Substitutions in a minibinder against a Mesorhizobium carbohydrate-binding protein

The target was a carbohydrate-binding family V/XII protein from an unclassified Mesorhizobium, possibly a single domain of it.

Target sequence: MADMHAQLAWLSERCGALEACVKELQERPVAQYRGVWANEETYKRGDMTTFGGSTWHCELDSSRGVRPGDGIGWRLMVKKGRDGRDAR

Starting binder: SIQRRRVQNLIDAAKSLLRAARDGDEDAKRRYERVLIRAHNDAQRALKAMPGKREFFFQFFNRFSKAINKGKYDRAERLIRKAERRALQ

Here is the predicted structure of the unmutated complex.
Amino acid sequence: MADMHAQLAWLSERCGALEACVKELQERPVAQYRGVWANEETYKRGDMTTFGGSTWHCELDSSRGVRPGDGIGWRLMVKKGRDGRDAR
Amino acid sequence: SIQRRRVQNLIDAAKSLLRAARDGDEDAKRRYERVLIRAHNDAQRALKAMPGKREFFFQFFNRFSKAINKGKYDRAERLIRKAERRALQ
Repeated sequence: MADMHAQLAWLSERCGALEACVKELQERPVAQYRGVWANEETYKRGDMTTFGGSTWHCELDSSRGVRPGDGIGWRLMVKKGRDGRDAR
Repeated sequence: SIQRRRVQNLIDAAKSLLRAARDGDEDAKRRYERVLIRAHNDAQRALKAMPGKREFFFQFFNRFSKAINKGKYDRAERLIRKAERRALQ
């Protein structure tokens, strides 16, 4: 009886932790390449764009009207190659 | 309220970022940019039921972040003061 109550409490706590983890993973935004950045488009966290030859990652839940590099909320992912010969 | 707290967190993050930028402390500036991003996202979620306020703080973030990036710190400070007045409404 005492061992069964302890195991039920342990399992209940683990189930709660797993449910929280699943919820967090289900709410994770899906990364998506959206093409070249456009002023009229609204971007979400996880979206990627090309601007100025570089690839950028959106860190805002919603971004509109801010060019990558012009404000806060775009993270540089891939810096453009100078001549496409950057293997040194 | 939760909405008021989330808006105040955003304003506080903007003040901290502005100070770091004025001091030329690039490491602090990068840290407070991440804080500002999180505070902005949180405020936008908290303001879903207040669309006028939500749009105001959306534009505040855009204008403030551009001002910081261009080194227009007096403009960034004026934007913060305007945001403080709006937060009281």

Nothing was measured experimentally; all structures and binding effects are computational predictions.

Step 1. The I37N/E55N/F61E/N69L form of the binder was predicted to grip the target far less tightly than the starting design, which remained the reference. No reliable pose emerged. Binder I37, on helix 2, and F61, on helix 3, had both packed against the target's L60 and I72, so polar replacements probably suited that greasy patch poorly. The changes also removed the side chains that formed a salt bridge to target R64 (E55) and hydrogen bonds to the target backbone (N69).

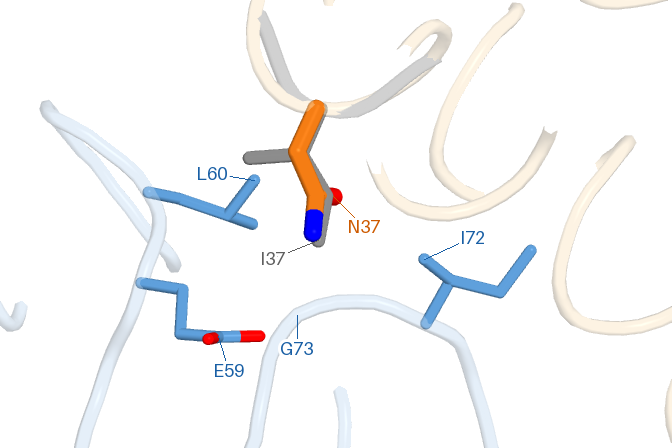
I37N laid onto the earlier pose beside target E59, L60, I72 and G73, with the old side chain gray, the new one orange and target residues blue. Dashes in these pictures mark polar contacts in a single prediction; a bond that most other predictions lack is treated as absent in the text.

Step 2. Judged against the reference, the I37V/R45G/S65A variant's predicted hold was looser, and its placement was uncertain. Each substitution trimmed a contacting side chain. Valine has less reach than isoleucine, glycine cannot replace binder R45's salt bridge to target D61, and alanine lacks the hydroxyl of S65, which had hydrogen-bonded to the backbone of target I72.

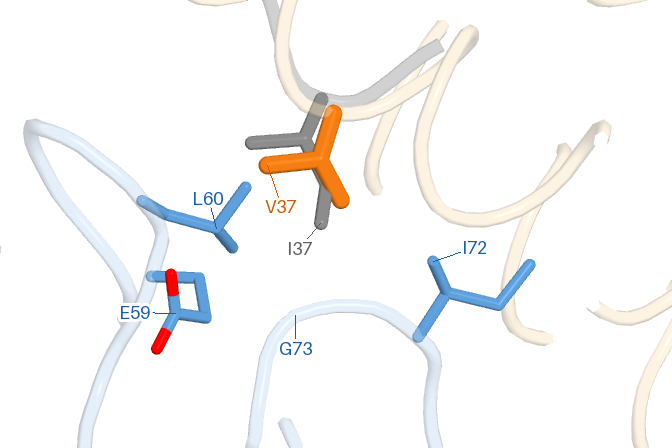
I37V beside target E59, L60, I72 and G73.

Step 3. H40N rendered the binder neither more nor less potent at binding in the prediction, and was not kept. Histidine and asparagine at this helix 2 position both only grazed target L60, so there was apparently little to lose.

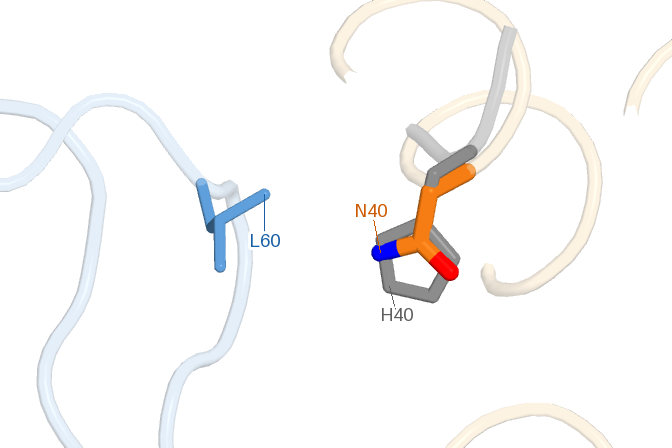
H40N beside target L60.

Step 4. Predicted binding after I37W/H40M/S65F/N69W deteriorated sharply, leaving no dependable pose. Binder I37, S65 and N69 had lain against the target loop that runs from G69 to G73. Large rings probably crowded this glycine-rich stretch, where the original side chains came close to the main chain.

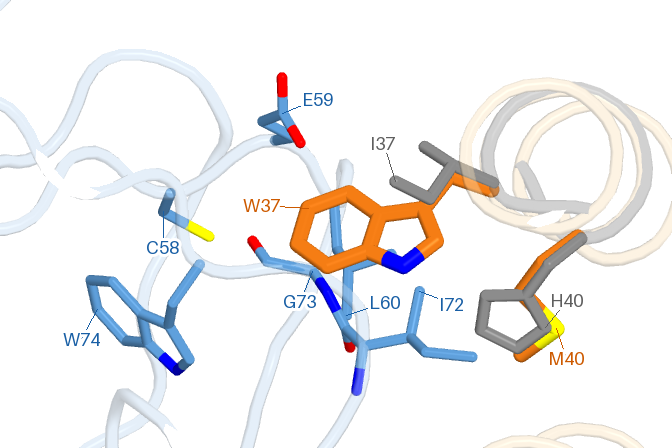
I37W and H40M laid onto the earlier pose near target E59, L60, I72 and W74.

Step 5. The binder with N69R was predicted to outbind the reference, and replaced it. On helix 3, the asparagine had packed against target D70 and hydrogen-bonded to the backbone of G69 and D70. Arginine instead lay along D70, G71 and I72 and bonded to the G71 backbone. Its long side chain seems to have paid off by covering more of the loop while still offering a hydrogen-bond donor.

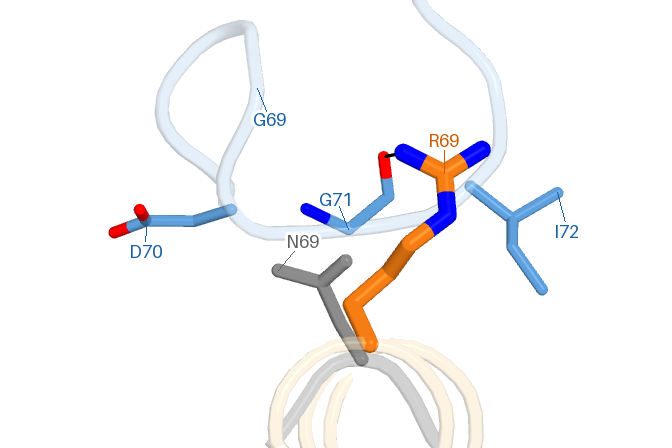
N69R beside target G69, D70, G71 and I72.

Step 6. The N41D/R45P/F58Y/S65E form was expected to grip much less tightly, and could not be placed with confidence. Binder N41 had bonded to the backbone of target D61, and binder R45 had paired with its carboxylate, despite lying near the target's own R45. An acid at 41 would probably repel D61, while proline would forfeit the bridge and strain helix 2. The effects of altering F58, against target S62 and R64, and S65 could not be separated out.

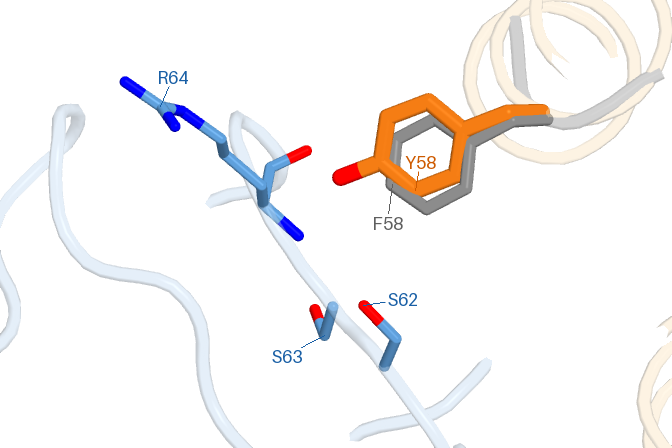
F58Y laid onto the earlier pose beside target S62, S63 and R64.

Step 7. Against the reference, the modelled hold of L17I/L36A/N41S/K66H was far looser, with no settled pose. Binder L17 and L36 had only brushed target I72, though they may help pack the helices together. The more direct risks were shortening N41, which met target L60 and D61, and replacing K66, which bonded to the backbone of target G65 and rested on target V66.

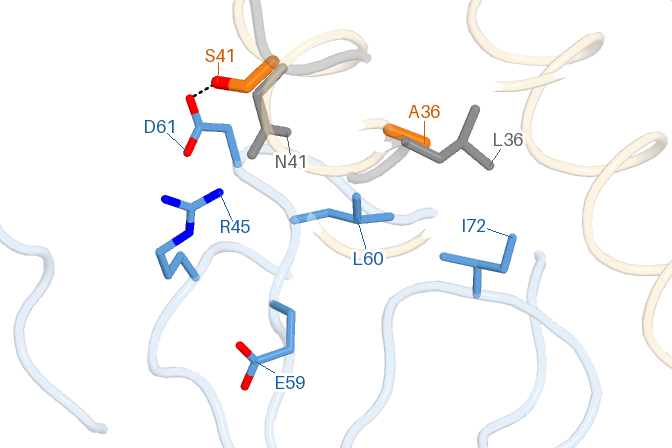
N41S and L36A near target E59, L60, D61 and I72.

Step 8. L17F/F61Y/K66F made the binder less potent in the prediction. Binder F17 reached target I72, and Y61 kept the packing on L60 and I72 while adding a hydrogen bond to the I72 backbone. However, F66 gave up the lysine's contacts with target G65 and V66 to lean on D70, and binder R69 no longer packed on I72. The new contacts evidently did not compensate.

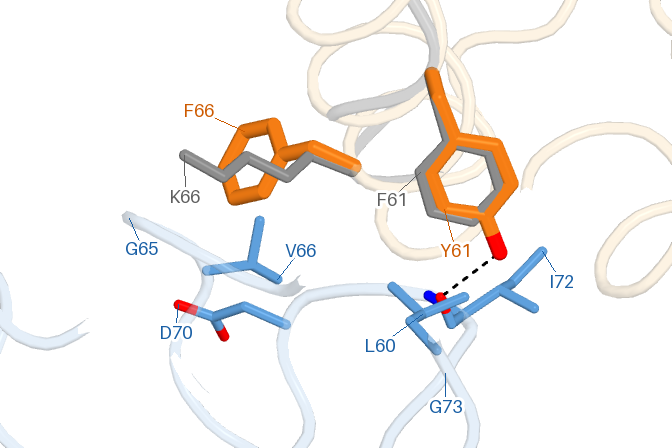
F61Y and K66F among target L60, G65, V66, D70 and I72.

Step 9. Computed binding after E33V/S65L/R69M fell steeply, and the pose was unresolved. Binder E33, S65 and R69 had all packed on target I72, the latter two also bonding to the loop's backbone. Nonpolar side chains cannot supply such bonds, and leucine may have been too large for the serine's place.

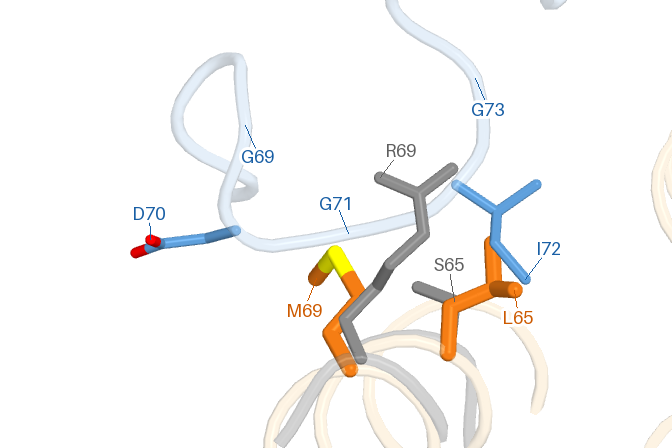
R69M and S65L laid onto the earlier pose beside target D70, G71 and I72.

Step 10. The binder with E33D/I37M/R45Y was predicted to underperform the reference by a wide margin, with no trustworthy pose. All three positions lie on helix 2. Tyrosine lacked the charge to pair with target D61, flexible methionine may have fitted between target L60 and I72 less well than isoleucine, and aspartate shortened a side chain that rested on I72.

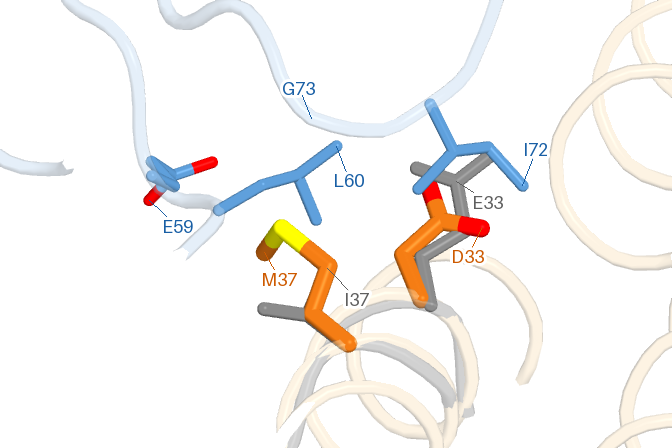
I37M and E33D laid onto the earlier pose near target E59, L60, I72 and G73.

Step 11. The R31E/F61Y/K66V form was predicted to grip more tightly and became the reference. Binder Y61 again added a bond to the backbone of target I72 while keeping its ring against L60 and I72. Valine at 66 only skimmed target V66, D70 and G71, position 31 made no steady contact, and binder I37 lost touch with target G73. The tyrosine is an attractive explanation, but it also appeared in step 8, so the accompanying substitutions mattered. A small residue at 66 may sit better than phenylalanine.

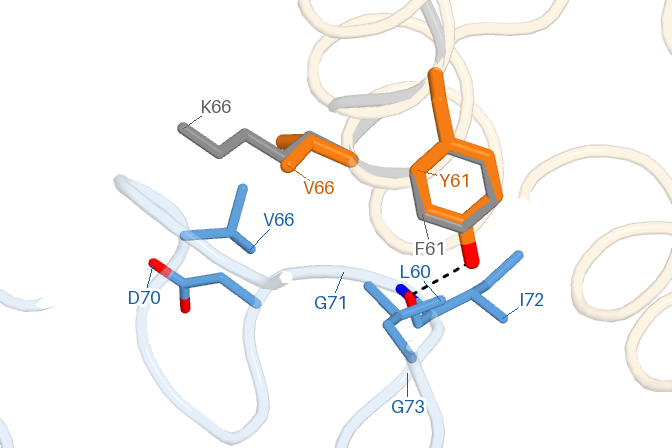
F61Y and K66V near target L60, V66, D70 and I72, with the old binder laid onto the new pose.

Step 12. Compared with this reference, E33Y/L36W/E55Q/V66L had a far looser predicted hold and no clear pose. Binder E33 had packed on target I72 and L36 had just reached it, so two large rings there may have overfilled the space. Glutamine also removed the charge that paired E55 with target R64, and leucine enlarged a marginal contact.

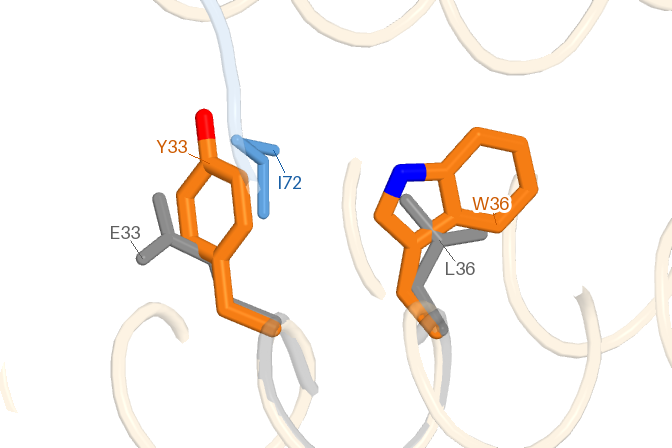
E33Y and L36W laid onto the earlier pose beside target I72.

Step 13. E33I/H40Q/S65E/R69Y left the binder much less potent by prediction, without a credible pose. Position 40 had already tolerated an amide, so suspicion fell on the residues around target G71 and I72. Glutamate at 65 brought bulk and charge to a close backbone contact, and tyrosine probably could not reproduce the fit of R69.

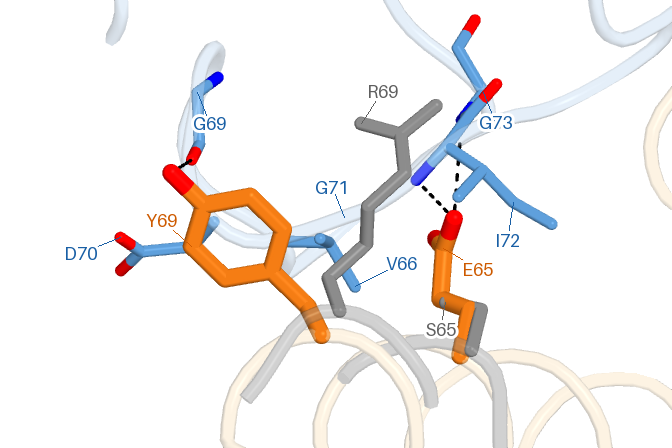
S65E and R69Y beside target D70, G71 and I72.

Step 14. Predicted binding after R45K/Q59R/V66S deteriorated greatly, although the complex could still be modelled. Binder K45 kept the salt bridge to target D61, R59 lost the glutamine's faint contact with target R64, and S66 barely reached target D70. Binder R34 came near target R75, a possible repulsion, while I37 and N41 gained packing. These modest shifts did not explain so large a loss.

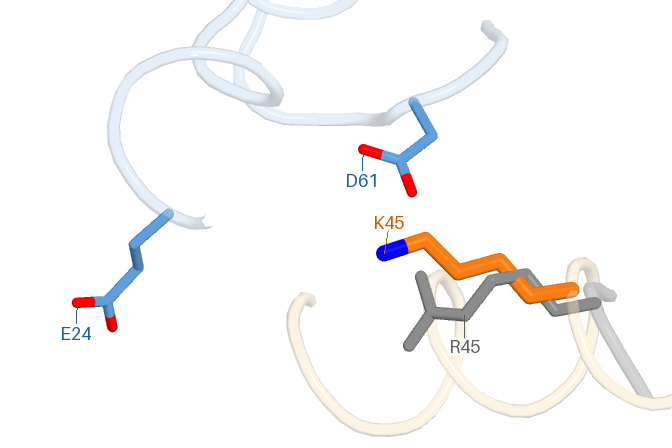
R45K near target E24 and D61.

Step 15. The binder with L36I/H40E/K53A/L88R outbound the reference in the prediction and took its place. Binder E40 packed on target L60, which histidine had only grazed, presumably using its methylene groups. Nearby, binder N41 gained packing on L60 and a bond to the backbone of target E59, and I37 regained target G73. I36 remained marginal, and positions 53 and 88 made no steady contact. Helix 2 seemed better seated, though no single substitution could be credited.

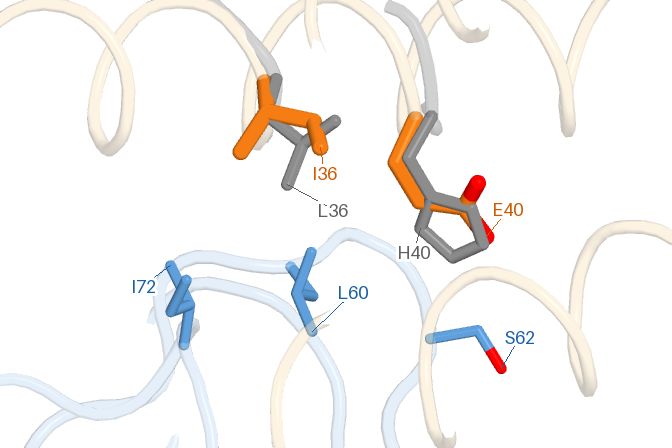
H40E and L36I near target L60, S62 and I72.

Step 16. The R45D/Y61F/V66S form was predicted to grip far less tightly, and its position was poorly defined. Aspartate put a negative charge where binder R45 had paired with target D61. Phenylalanine lacked the hydroxyl for bonding to the backbone of target I72, and serine replaced a valine that by now packed on the target's V66.

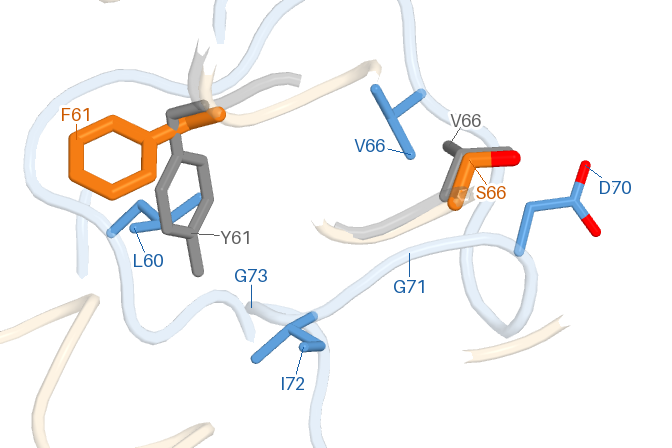
Y61F and V66S laid onto the earlier pose near target L60, V66 and I72.

Step 17. Judged against the reference, the E33D variant's computed hold was neither firmer nor looser, and it was not kept. The shorter acid still packed on target I72. Binder F58 gained contact with target S63, while binder I37 lost L60 and I68 lost I72. This tolerance suggested that the loss in step 10 owed more to I37M or R45Y.

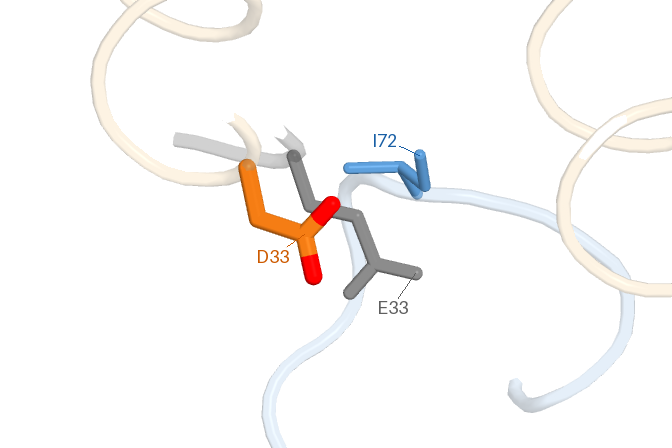
E33D beside target I72.

Step 18. L17A/Y61H/N62S rendered the binder far less potent in the prediction. Binder H61 kept the tyrosine's contacts with target L60 and I72, backbone bond included, and S62 still bonded to the backbone of target R64. But S62 no longer reached target V66, and binder A17 and I68 both lost touch with I72, although F58 gained target S63. Keeping these hydrogen bonds was apparently not enough once the packing around them thinned.

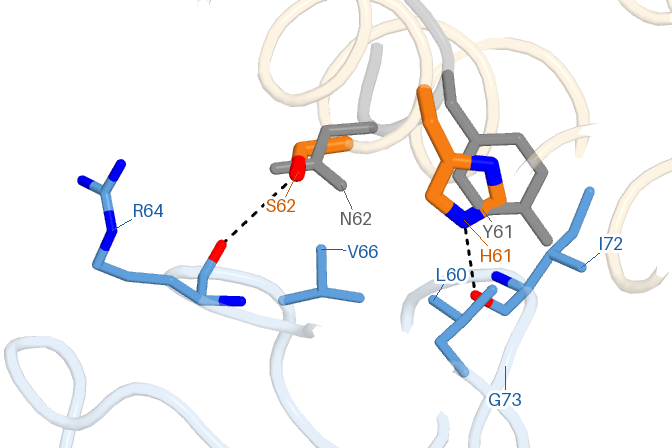
Y61H and N62S beside target L60, R64, V66 and I72.

The best design was the one from step 15, carrying R31E/L36I/H40E/K53A/F61Y/K66V/N69R/L88R. It was predicted to bind far better than the start, with a confidently modelled interface.

Final binder: SIQRRRVQNLIDAAKSLLRAARDGDEDAKREYERVIIRAENDAQRALKAMPGAREFFFQFYNRFSVAIRKGKYDRAERLIRKAERRARQ

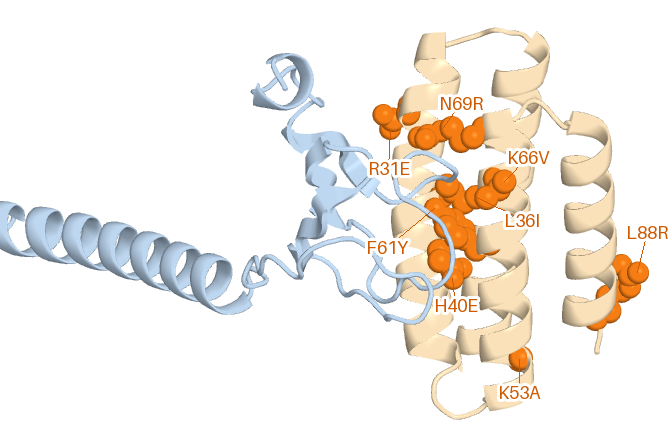
The final complex, with the target pale blue, the binder pale orange and side chains that differ from the start as orange spheres.

The predictions favor a binder whose helices 2 and 3 cover the target's L60 and I72 and hydrogen-bond to the exposed loop backbone around them. Binder I37 and an aromatic residue at 61, tyrosine in the best design, provide the central packing, with E33, E40 and I68 at the rim. Around this, the favored residues are N41 against the backbone of target E59 and D61, N62 against that of R64, a small S65 against that of I72, and a long R69 along D70 to I72. N69R was the only gain traced to a single substitution. Binder R45 and E55 supply opposite charges to target D61 and R64, F58 rests on target S62 and R64, and a compact valine at 66 meets the target's V66.

The predictions tolerated asparagine for histidine at 40 and aspartate for glutamate at 33. They disfavored variants with polar residues at the central packing positions, bulk at 65 or elsewhere around target I72, acids facing target D61, or lost salt bridges and backbone bonds. Most of those changes came in combination, so the case against any one of them remains an inference.